# Reading an Interface: Questions and Answers on a Cupin Binder

The target is a cupin from Streptomyces fagopyri; the sequence shown may be one domain of it.

Target sequence: MSDTVLRGIAEADHPEEAPPPALRTASEMAQEVARRLGTVLGEPVGAHVWHLAVGYETPETWPGRDMVLLPVRGGCECRAQPVPQQEGGAVFGTPVRLRLRLGEALYLPAHFCYTLAEVHAPCIVIQLVFSGTVS

Starting binder sequence: KKKKKKKKKEELKNLVKVLEIFLKKLRKSGGNSFKFAKKLIKEGKAKARFKSEEEEEEEVEAEENGIRYKLFFFKASKNYVFKFRVASSN

This is the structural model for those sequences.
Amino acid sequence: MSDTVLRGIAEADHPEEAPPPALRTASEMAQEVARRLGTVLGEPVGAHVWHLAVGYETPETWPGRDMVLLPVRGGCECRAQPVPQQEGGAVFGTPVRLRLRLGEALYLPAHFCYTLAEVHAPCIVIQLVFSGTVS
Amino acid sequence: KKKKKKKKKEELKNLVKVLEIFLKKLRKSGGNSFKFAKKLIKEGKAKARFKSEEEEEEEVEAEENGIRYKLFFFKASKNYVFKFRVASSN
Repeated sequence: MSDTVLRGIAEADHPEEAPPPALRTASEMAQEVARRLGTVLGEPVGAHVWHLAVGYETPETWPGRDMVLLPVRGGCECRAQPVPQQEGGAVFGTPVRLRLRLGEALYLPAHFCYTLAEVHAPCIVIQLVFSGTVS
Repeated sequence: KKKKKKKKKEELKNLVKVLEIFLKKLRKSGGNSFKFAKKLIKEGKAKARFKSEEEEEEEVEAEENGIRYKLFFFKASKNYVFKFRVASSN
């Protein structure tokens, strides 16, 4: 079934299947960080968690909002670029490719999309989504 | 260097505090990452060098509330992507 395509975030999409302890800890941490940032910014902050197996590459992901990517286990490469101006073809000229490691975080503006790749050990990345710059 | 686990936990805590400060400032400036990056450079708190219109990674060191960190600027289109790295190491 297509629902079994767990593109690196699918474990979070299966609430009936209890996640491993590390997954729960990351989810709890993500919610705590989102809550604290939401208080500081005075706006709701959403949290999602990527669980990336070795060698996995996410699909192109575009939350449509300002976001932060925060690794809490392992590392990966983030490839980010503005949403293409000509849908269906043309690629913008200067994508950003950066490694994300523990102790680092990445901020992307709302009109950016990203892919996470180059996963060399089990990797967990928190995605924080901000509502203050929606649209 | 023997207490890597405690160092990693503190690094995460510090990173979140840096994010809180940065995002609060960015939100107060209207959320425009390009204008915000220029403001940081003009204020002298973060010195970034652009070697022309060709994007080169820019690195500045900063300190907020006693937390040292590096802020990397990556220009893409008419905006910036920011990467933070707390300076505390293993």

Every structure, contact and outcome below is a computed prediction, not a laboratory measurement.

1. Q: The parent, meaning the best design so far, is the starting design. In its strand 4, Tyr80 grazes the target's Pro109, while Phe84 touches the target's Ala105 and pairs with it through a backbone H-bond. Is the Tyr80→Arg/Phe84→Asn variant predicted to be a stronger binder than the parent?
A: No, much weaker, so the parent stays. Neither new residue keeps a steady target contact, and the whole pose shifts. A likely reason is that polar Asn84 cannot replace the nonpolar contact of Phe84, though the Tyr80 change may share the blame.

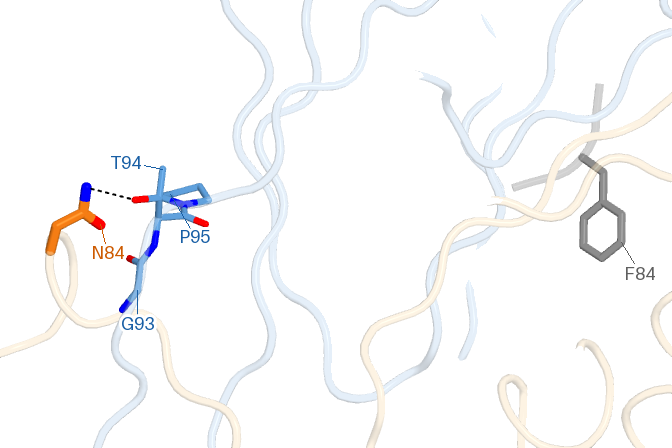
Close-up of Phe84→Asn, with the old side chain in gray, the new one in orange and the target's Gly93, Thr94 and Pro95 in blue, the old binder being laid onto the new pose. The close-ups each come from a single predicted structure, whose polar contacts are dashed; a bond that most other predictions lack is treated as absent in the text.

2. Q: Leu15, in helix 1 of the binder, touches the target's Leu70, Gly103, Glu104 and Ala105. Lys83, in strand 4, forms a salt bridge with the target's Glu104 and an H-bond to the backbone of its Arg99. What is Leu15→Lys/Lys83→Trp predicted to do to affinity for the target?
A: It lowers it by a large margin, and the parent is kept. Lys15 now H-bonds to the backbone of the target's Pro71 and Glu104, and Trp83 keeps an H-bond to Glu104 but no salt bridge. Perhaps a charge at position 15 suits the nonpolar surroundings poorly; the two changes cannot be separated.

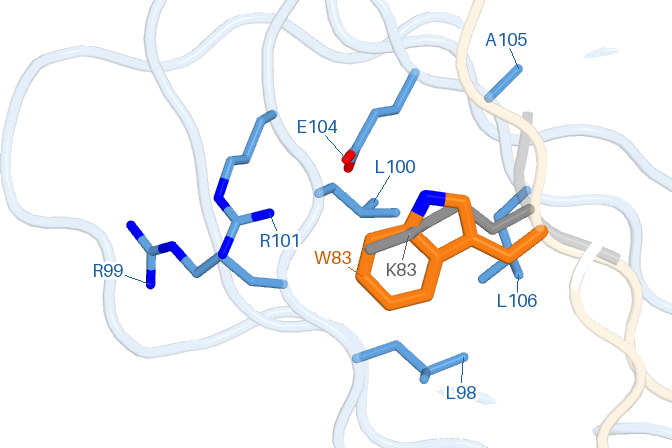
Close-up of Lys83→Trp, with the target's Leu98, Arg99, Leu100, Arg101, Glu104, Ala105 and Leu106.

3. Q: Val16, in helix 1, touches the target's Val33. Val81, in strand 4, sits against the target's Leu106, Leu108 and Phe112. Would the Val16→Leu/Val81→Ser variant be a stronger or a weaker candidate for binding the target?
A: Weaker, by prediction, and the parent is unchanged. Leu16 keeps Val33 and adds the target's Met1, but Ser81 only skims its neighbors. The probable cost is at 81, where a small polar side chain replaces a nonpolar one on a greasy patch, but the pair was tried only together.

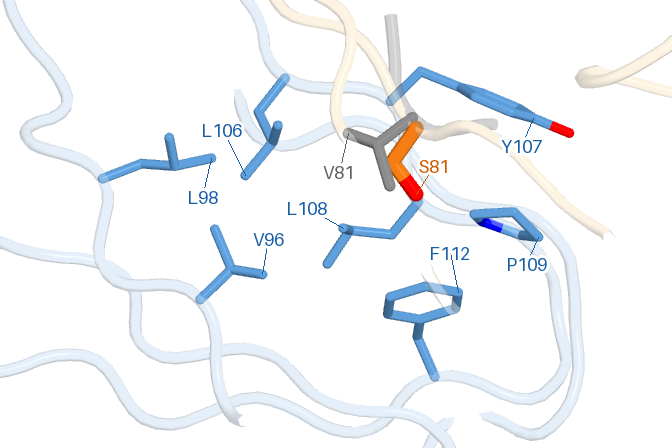
Close-up of Val81→Ser, with the target's Val96, Leu98, Leu106, Tyr107, Leu108, Pro109 and Phe112.

4. Q: Phe74, in strand 3, touches the target's Val96 and Leu98. Phe82, in strand 4, lies against the target's Tyr107 and shares a backbone H-bond with it. Is the Phe74→Met/Phe82→Leu variant expected to bind more strongly than the parent?
A: No, more weakly, so the parent remains. Met74 and Leu82 hold the same listed contacts; the only recorded loss is between the binder's Val86 and the target's Gly103. The contacts explain little, though losing two aromatic rings may matter.

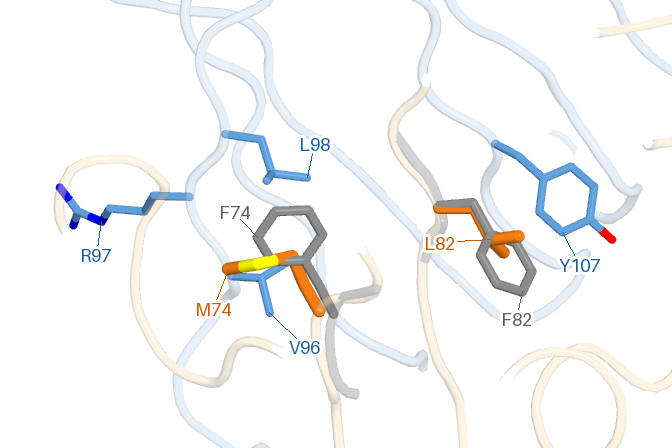
Close-up of Phe82→Leu and Phe74→Met, with the target's Val96, Arg97, Leu98 and Tyr107.

5. Q: Val16 touches the target's Val33, and Arg27, further along helix 1, forms a salt bridge with the target's Glu43. What is Val16→Glu/Arg27→Glu predicted to do to affinity?
A: It leaves it about unchanged, and the parent carries on. Glu16 keeps Val33 and forms a salt bridge with the target's Arg36, but the binder's Glu20 loses its own bridge to that same arginine. Glu27 merely brushes the target's Leu41. One charge pairing seems to be traded for another at Arg36.

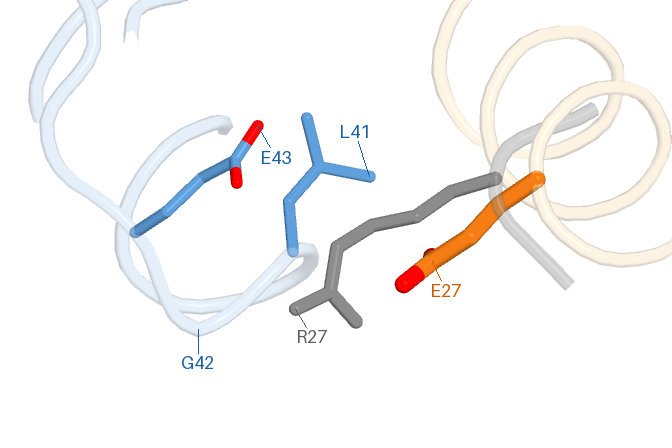
Close-up of Arg27→Glu, with the target's Leu41, Gly42 and Glu43.

6. Q: Glu20, in helix 1, forms a salt bridge with the target's Arg36 and touches its Leu37 and Val40. Gly31, in a loop, has no steady target contact. Would the Glu20→Ala/Gly31→Asp variant be a stronger or a weaker candidate?
A: Neither; it is predicted to be about equivalent, and the parent is retained. Ala20 touches only Val40, and Asp31 reaches nothing. Small gains elsewhere, Val16 on the target's Leu37 and Arg27 on its Gly132, may offset the lost salt bridge.

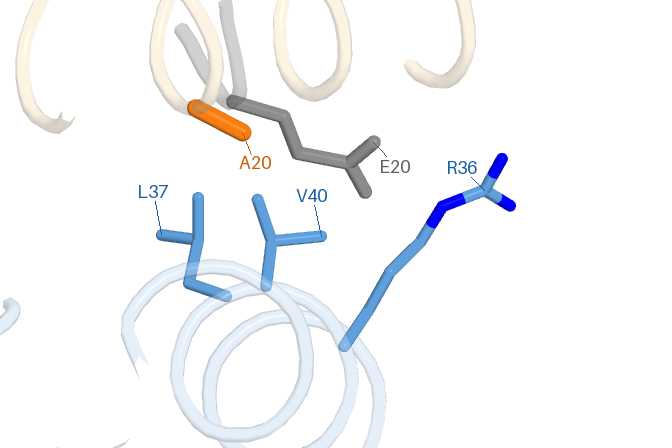
Close-up of Glu20→Ala, with the target's Arg36, Leu37 and Val40.

7. Q: Ala76, in strand 3, touches the target's Phe112. Arg85, in strand 4, forms a salt bridge with the target's Glu104 but also lies near its like-charged Arg101. Is the Ala76→Glu/Arg85→His variant predicted to be a stronger binder than the parent?
A: No, weaker, and the parent stands. Glu76 has no steady target contact, while His85 keeps Glu104 through an H-bond. A likely reason is that negative Glu76 finds no partner beside nonpolar Phe112, although the His85 change could contribute.

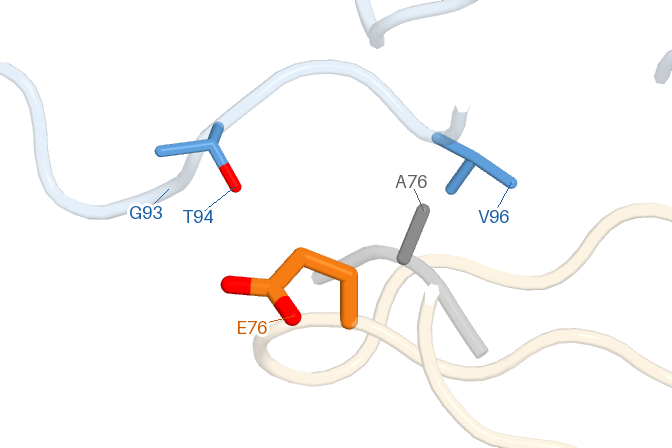
Close-up of Ala76→Glu, with the target's Gly93, Thr94 and Val96, the old binder being laid onto the new pose.

8. Q: In helix 1, Leu19 touches the target's Val68 and Ala105, and Leu26 touches its Tyr107. What is Leu19→Tyr/Leu26→Gly predicted to do to affinity?
A: It lowers it greatly, so the parent is kept. Tyr19 holds Val68 but not Ala105, Gly26 touches nothing, and the binder's Leu23 loses Tyr107. Glycine has no side chain to fill the space, which probably hurts, but the larger Tyr19 may hurt too.

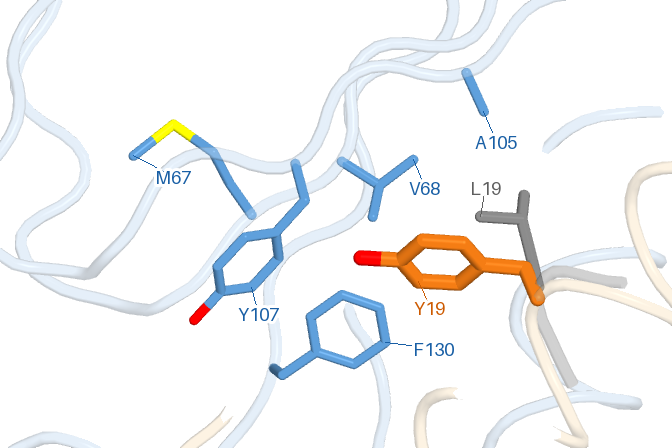
Close-up of Leu19→Tyr, with the target's Met67, Val68, Ala105, Tyr107 and Phe130.

9. Q: Arg27 forms a salt bridge with the target's Glu43, and Phe84 touches and backbone-pairs with the target's Ala105. Would the Arg27→Gln/Phe84→Leu variant be a stronger or a weaker candidate?
A: Neither, by prediction; it is about equal, and the parent does not change. Gln27 H-bonds to Glu43 and to the backbone of the target's Leu41. Leu84 keeps the backbone H-bond but loses its side-chain contact. Leu84 at least remains nonpolar, which may be why the swap is tolerated.

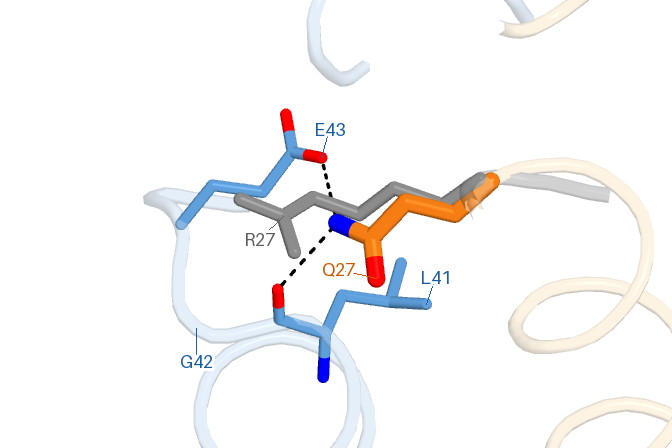
Close-up of Arg27→Gln, with the target's Leu41, Gly42 and Glu43.

10. Q: Arg27 and Arg85 form salt bridges with the target's Glu43 and Glu104 respectively, and Arg85 also sits near the target's Arg101. Is the Arg27→Asp/Arg85→Gln variant expected to be a stronger binder than the parent?
A: No, roughly equivalent, so the parent continues. Asp27 has no steady contact, while Gln85 H-bonds to Glu104. Easing the like-charge crowding near Arg101 may repay part of what the lost salt bridges cost.

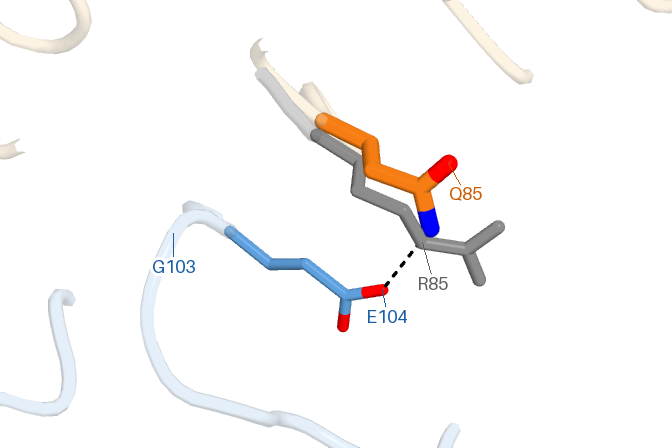
Close-up of Arg85→Gln, with the target's Gly103 and Glu104.

11. Q: Glu11, near the start of helix 1, grazes the target's Gly103, and Leu26 touches its Tyr107. What is Glu11→Tyr/Leu26→Ile predicted to do to affinity?
A: It leaves it about the same, and the parent holds. Tyr11 makes a firmer contact with Gly103, and Ile26 keeps Tyr107. Leucine and isoleucine are alike in size and polarity, so little change at 26 is unsurprising.

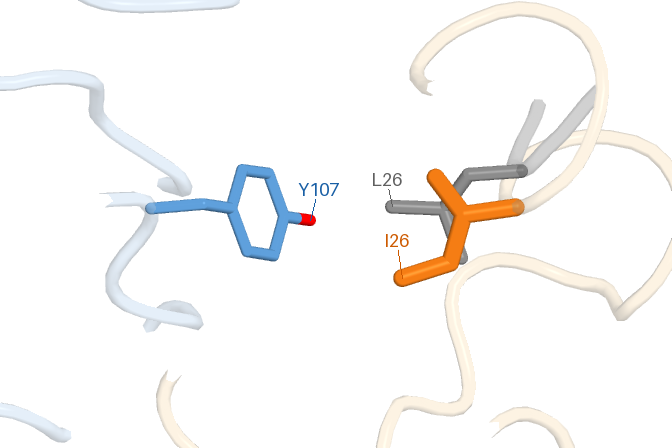
Close-up of Leu26→Ile, with the target's Tyr107.

12. Q: Glu11 grazes the target's Gly103, and Lys13, also in helix 1, has no steady target contact. Would the Glu11→Leu/Lys13→Glu variant be a stronger or a weaker candidate?
A: Stronger, by prediction, and it becomes the new parent. Leu11 touches the target's Leu102 and Gly103, and Glu13 forms a salt bridge with its Arg36. New nonpolar contact and new charge pairing both look helpful, but neither is isolated here.

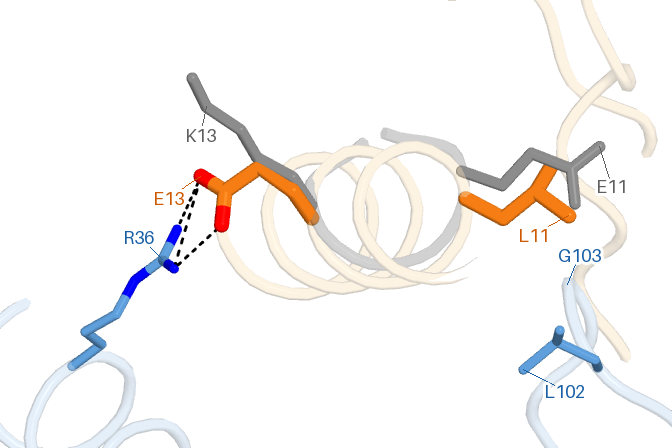
Close-up of Glu11→Leu and Lys13→Glu, with the target's Arg36, Leu102 and Gly103.

13. Q: In this new parent, Leu15 touches the target's Leu70, Gly103, Glu104 and Ala105, and Ala76 touches its Phe112. Is the Leu15→Ile/Ala76→Arg variant predicted to be a stronger binder than the parent?
A: Yes, stronger, and both changes are carried forward. Ile15 keeps every contact. Arg76 H-bonds to the backbone of the target's Thr94 and touches Thr94, Val96 and Phe112. The longer side chain's added contacts are a plausible source of the gain, though the changes came together.

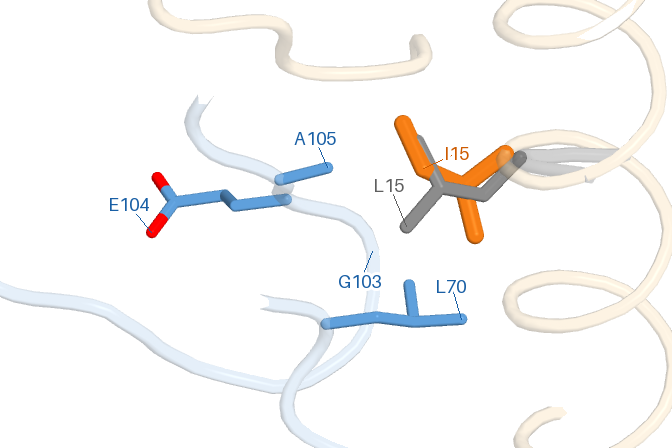
Close-up of Leu15→Ile, with the target's Leu70, Gly103, Glu104 and Ala105.

14. Q: Phe82 lies against the target's Tyr107, and Phe84 now touches both Ala105 and Tyr107 of the target. Each also has a backbone H-bond, to Tyr107 and Ala105 respectively. What is Phe82→Leu/Phe84→Tyr predicted to do to affinity?
A: It lowers it, so the parent stays. Both backbone H-bonds survive, and Leu82 keeps Tyr107, but Tyr84 loses its side-chain contacts. Tyrosine's added polar group may fit this nonpolar spot poorly; Leu82 could also contribute.

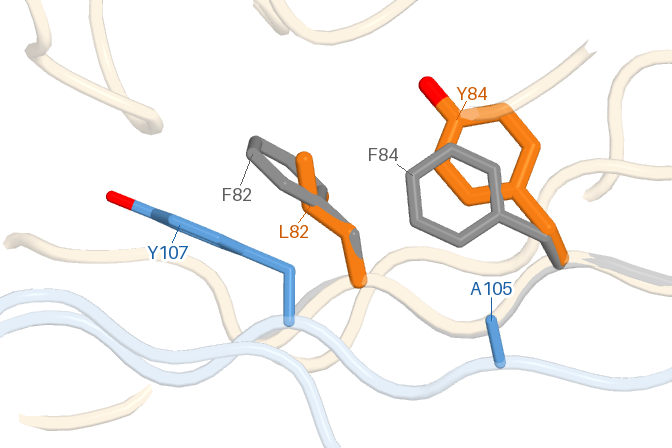
Close-up of Phe84→Tyr and Phe82→Leu, with the target's Ala105 and Tyr107.

15. Q: Leu19 touches the target's Val68 and Ala105, and Phe82 touches and backbone-pairs with its Tyr107. Would the Leu19→Val/Phe82→Tyr variant be a stronger or a weaker candidate?
A: Neither; the prediction is about even, and the parent is kept. Val19 retains Val68 but not Ala105, while Tyr82 retains everything listed. Keeping an aromatic ring at 82 may help explain the tolerance.

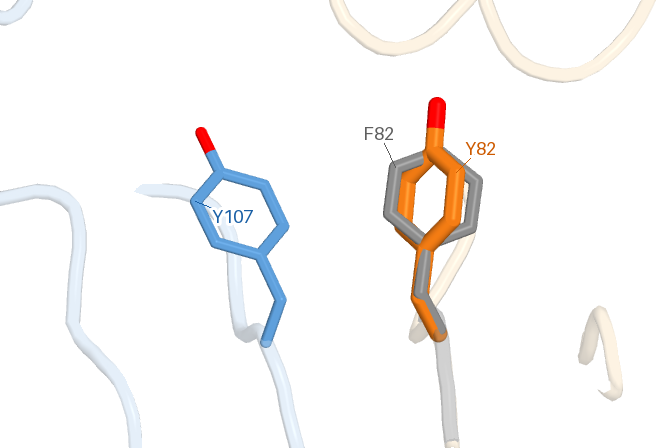
Close-up of Phe82→Tyr, with the target's Tyr107.

16. Q: Asn14, in helix 1, and Phe73, in strand 3, have no steady contact with the target. Is the Asn14→Asp/Phe73→Met variant predicted to be a stronger binder than the parent?
A: Yes, stronger, and it becomes the parent. Yet neither new residue touches the target, and the binder's Asn79 even loses its contacts with the target's His111. The contacts do not explain this gain.

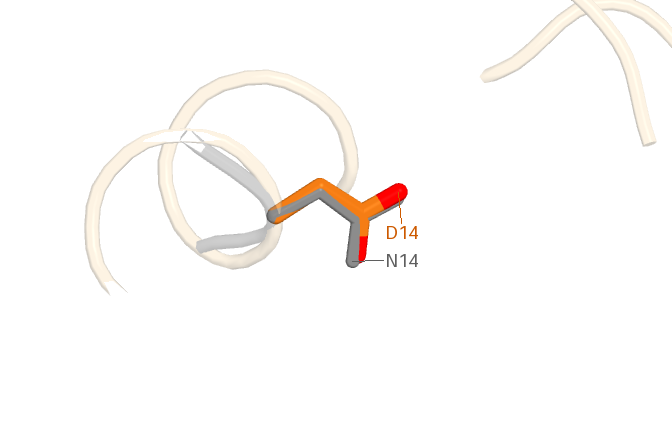
Close-up of Asn14→Asp, with no target residue near enough to be drawn.

17. Q: Glu13 forms a salt bridge with the target's Arg36. Arg85 forms one with its Glu104 while sitting near its Arg101. What is Glu13→Arg/Arg85→Ala predicted to do to affinity?
A: It leaves it about unchanged, so the parent remains. Arg13 finds no steady contact, and Ala85 still touches Glu104. Removing the positive charge near Arg101 may balance some of the loss.

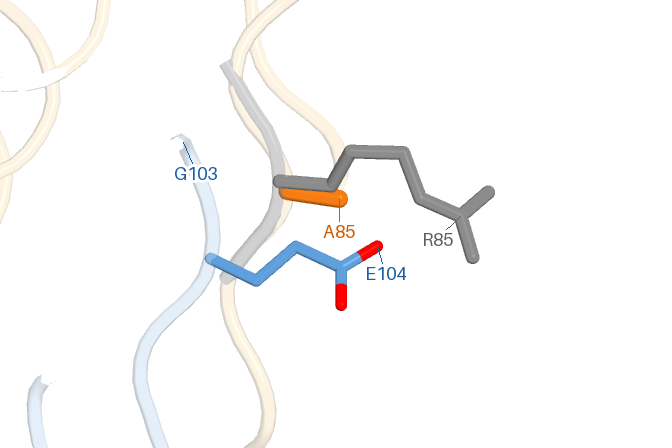
Close-up of Arg85→Ala, with the target's Gly103 and Glu104.

The overall best is therefore the variant from trial 16, predicted to be a far stronger binder than the starting design. It carries Glu11→Leu, Lys13→Glu, Asn14→Asp, Leu15→Ile, Phe73→Met and Ala76→Arg.

Final binder sequence: KKKKKKKKKELLEDIVKVLEIFLKKLRKSGGNSFKFAKKLIKEGKAKARFKSEEEEEEEVEAEENGIRYKLFMFKRSKNYVFKFRVASSN

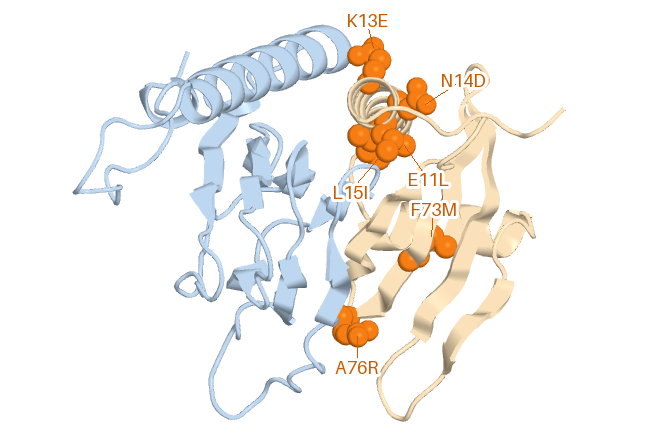
The whole final complex, with the target in pale blue, the binder in pale orange and the side chains that differ from the start as orange spheres.

What does this target want from a binder? The predictions favor a nonpolar face on helix 1. Leu12, Ile15, Leu19, Leu23 and Leu26 meet target residues such as Met29, Val68, Leu70 and Tyr107. Leu or Ile serves at 15 and 26, and Leu or Val at 19. Leu11 extends this face to the target's Leu102.

On strand 4, the predictions favor an aromatic residue at 82 and a nonpolar one at 81 and 84. Both variants with Leu82 come out weaker, but each carries a second change. At 84, Phe and Leu hold up, while Asn and Tyr appear only in weaker pairs. Lys83 is best kept for the target's Glu104, and Arg76 on strand 3 looks better than Glu76.

Charged positions at the edge seem more forgiving: 13, 20, 27 and 85 all accept some replacements that lose a salt bridge. What to avoid, then, is a charge at 15, a glycine at 26, or a small polar residue at 81. Since the changes came in pairs, these remain leanings, and whether any design truly binds is unknown.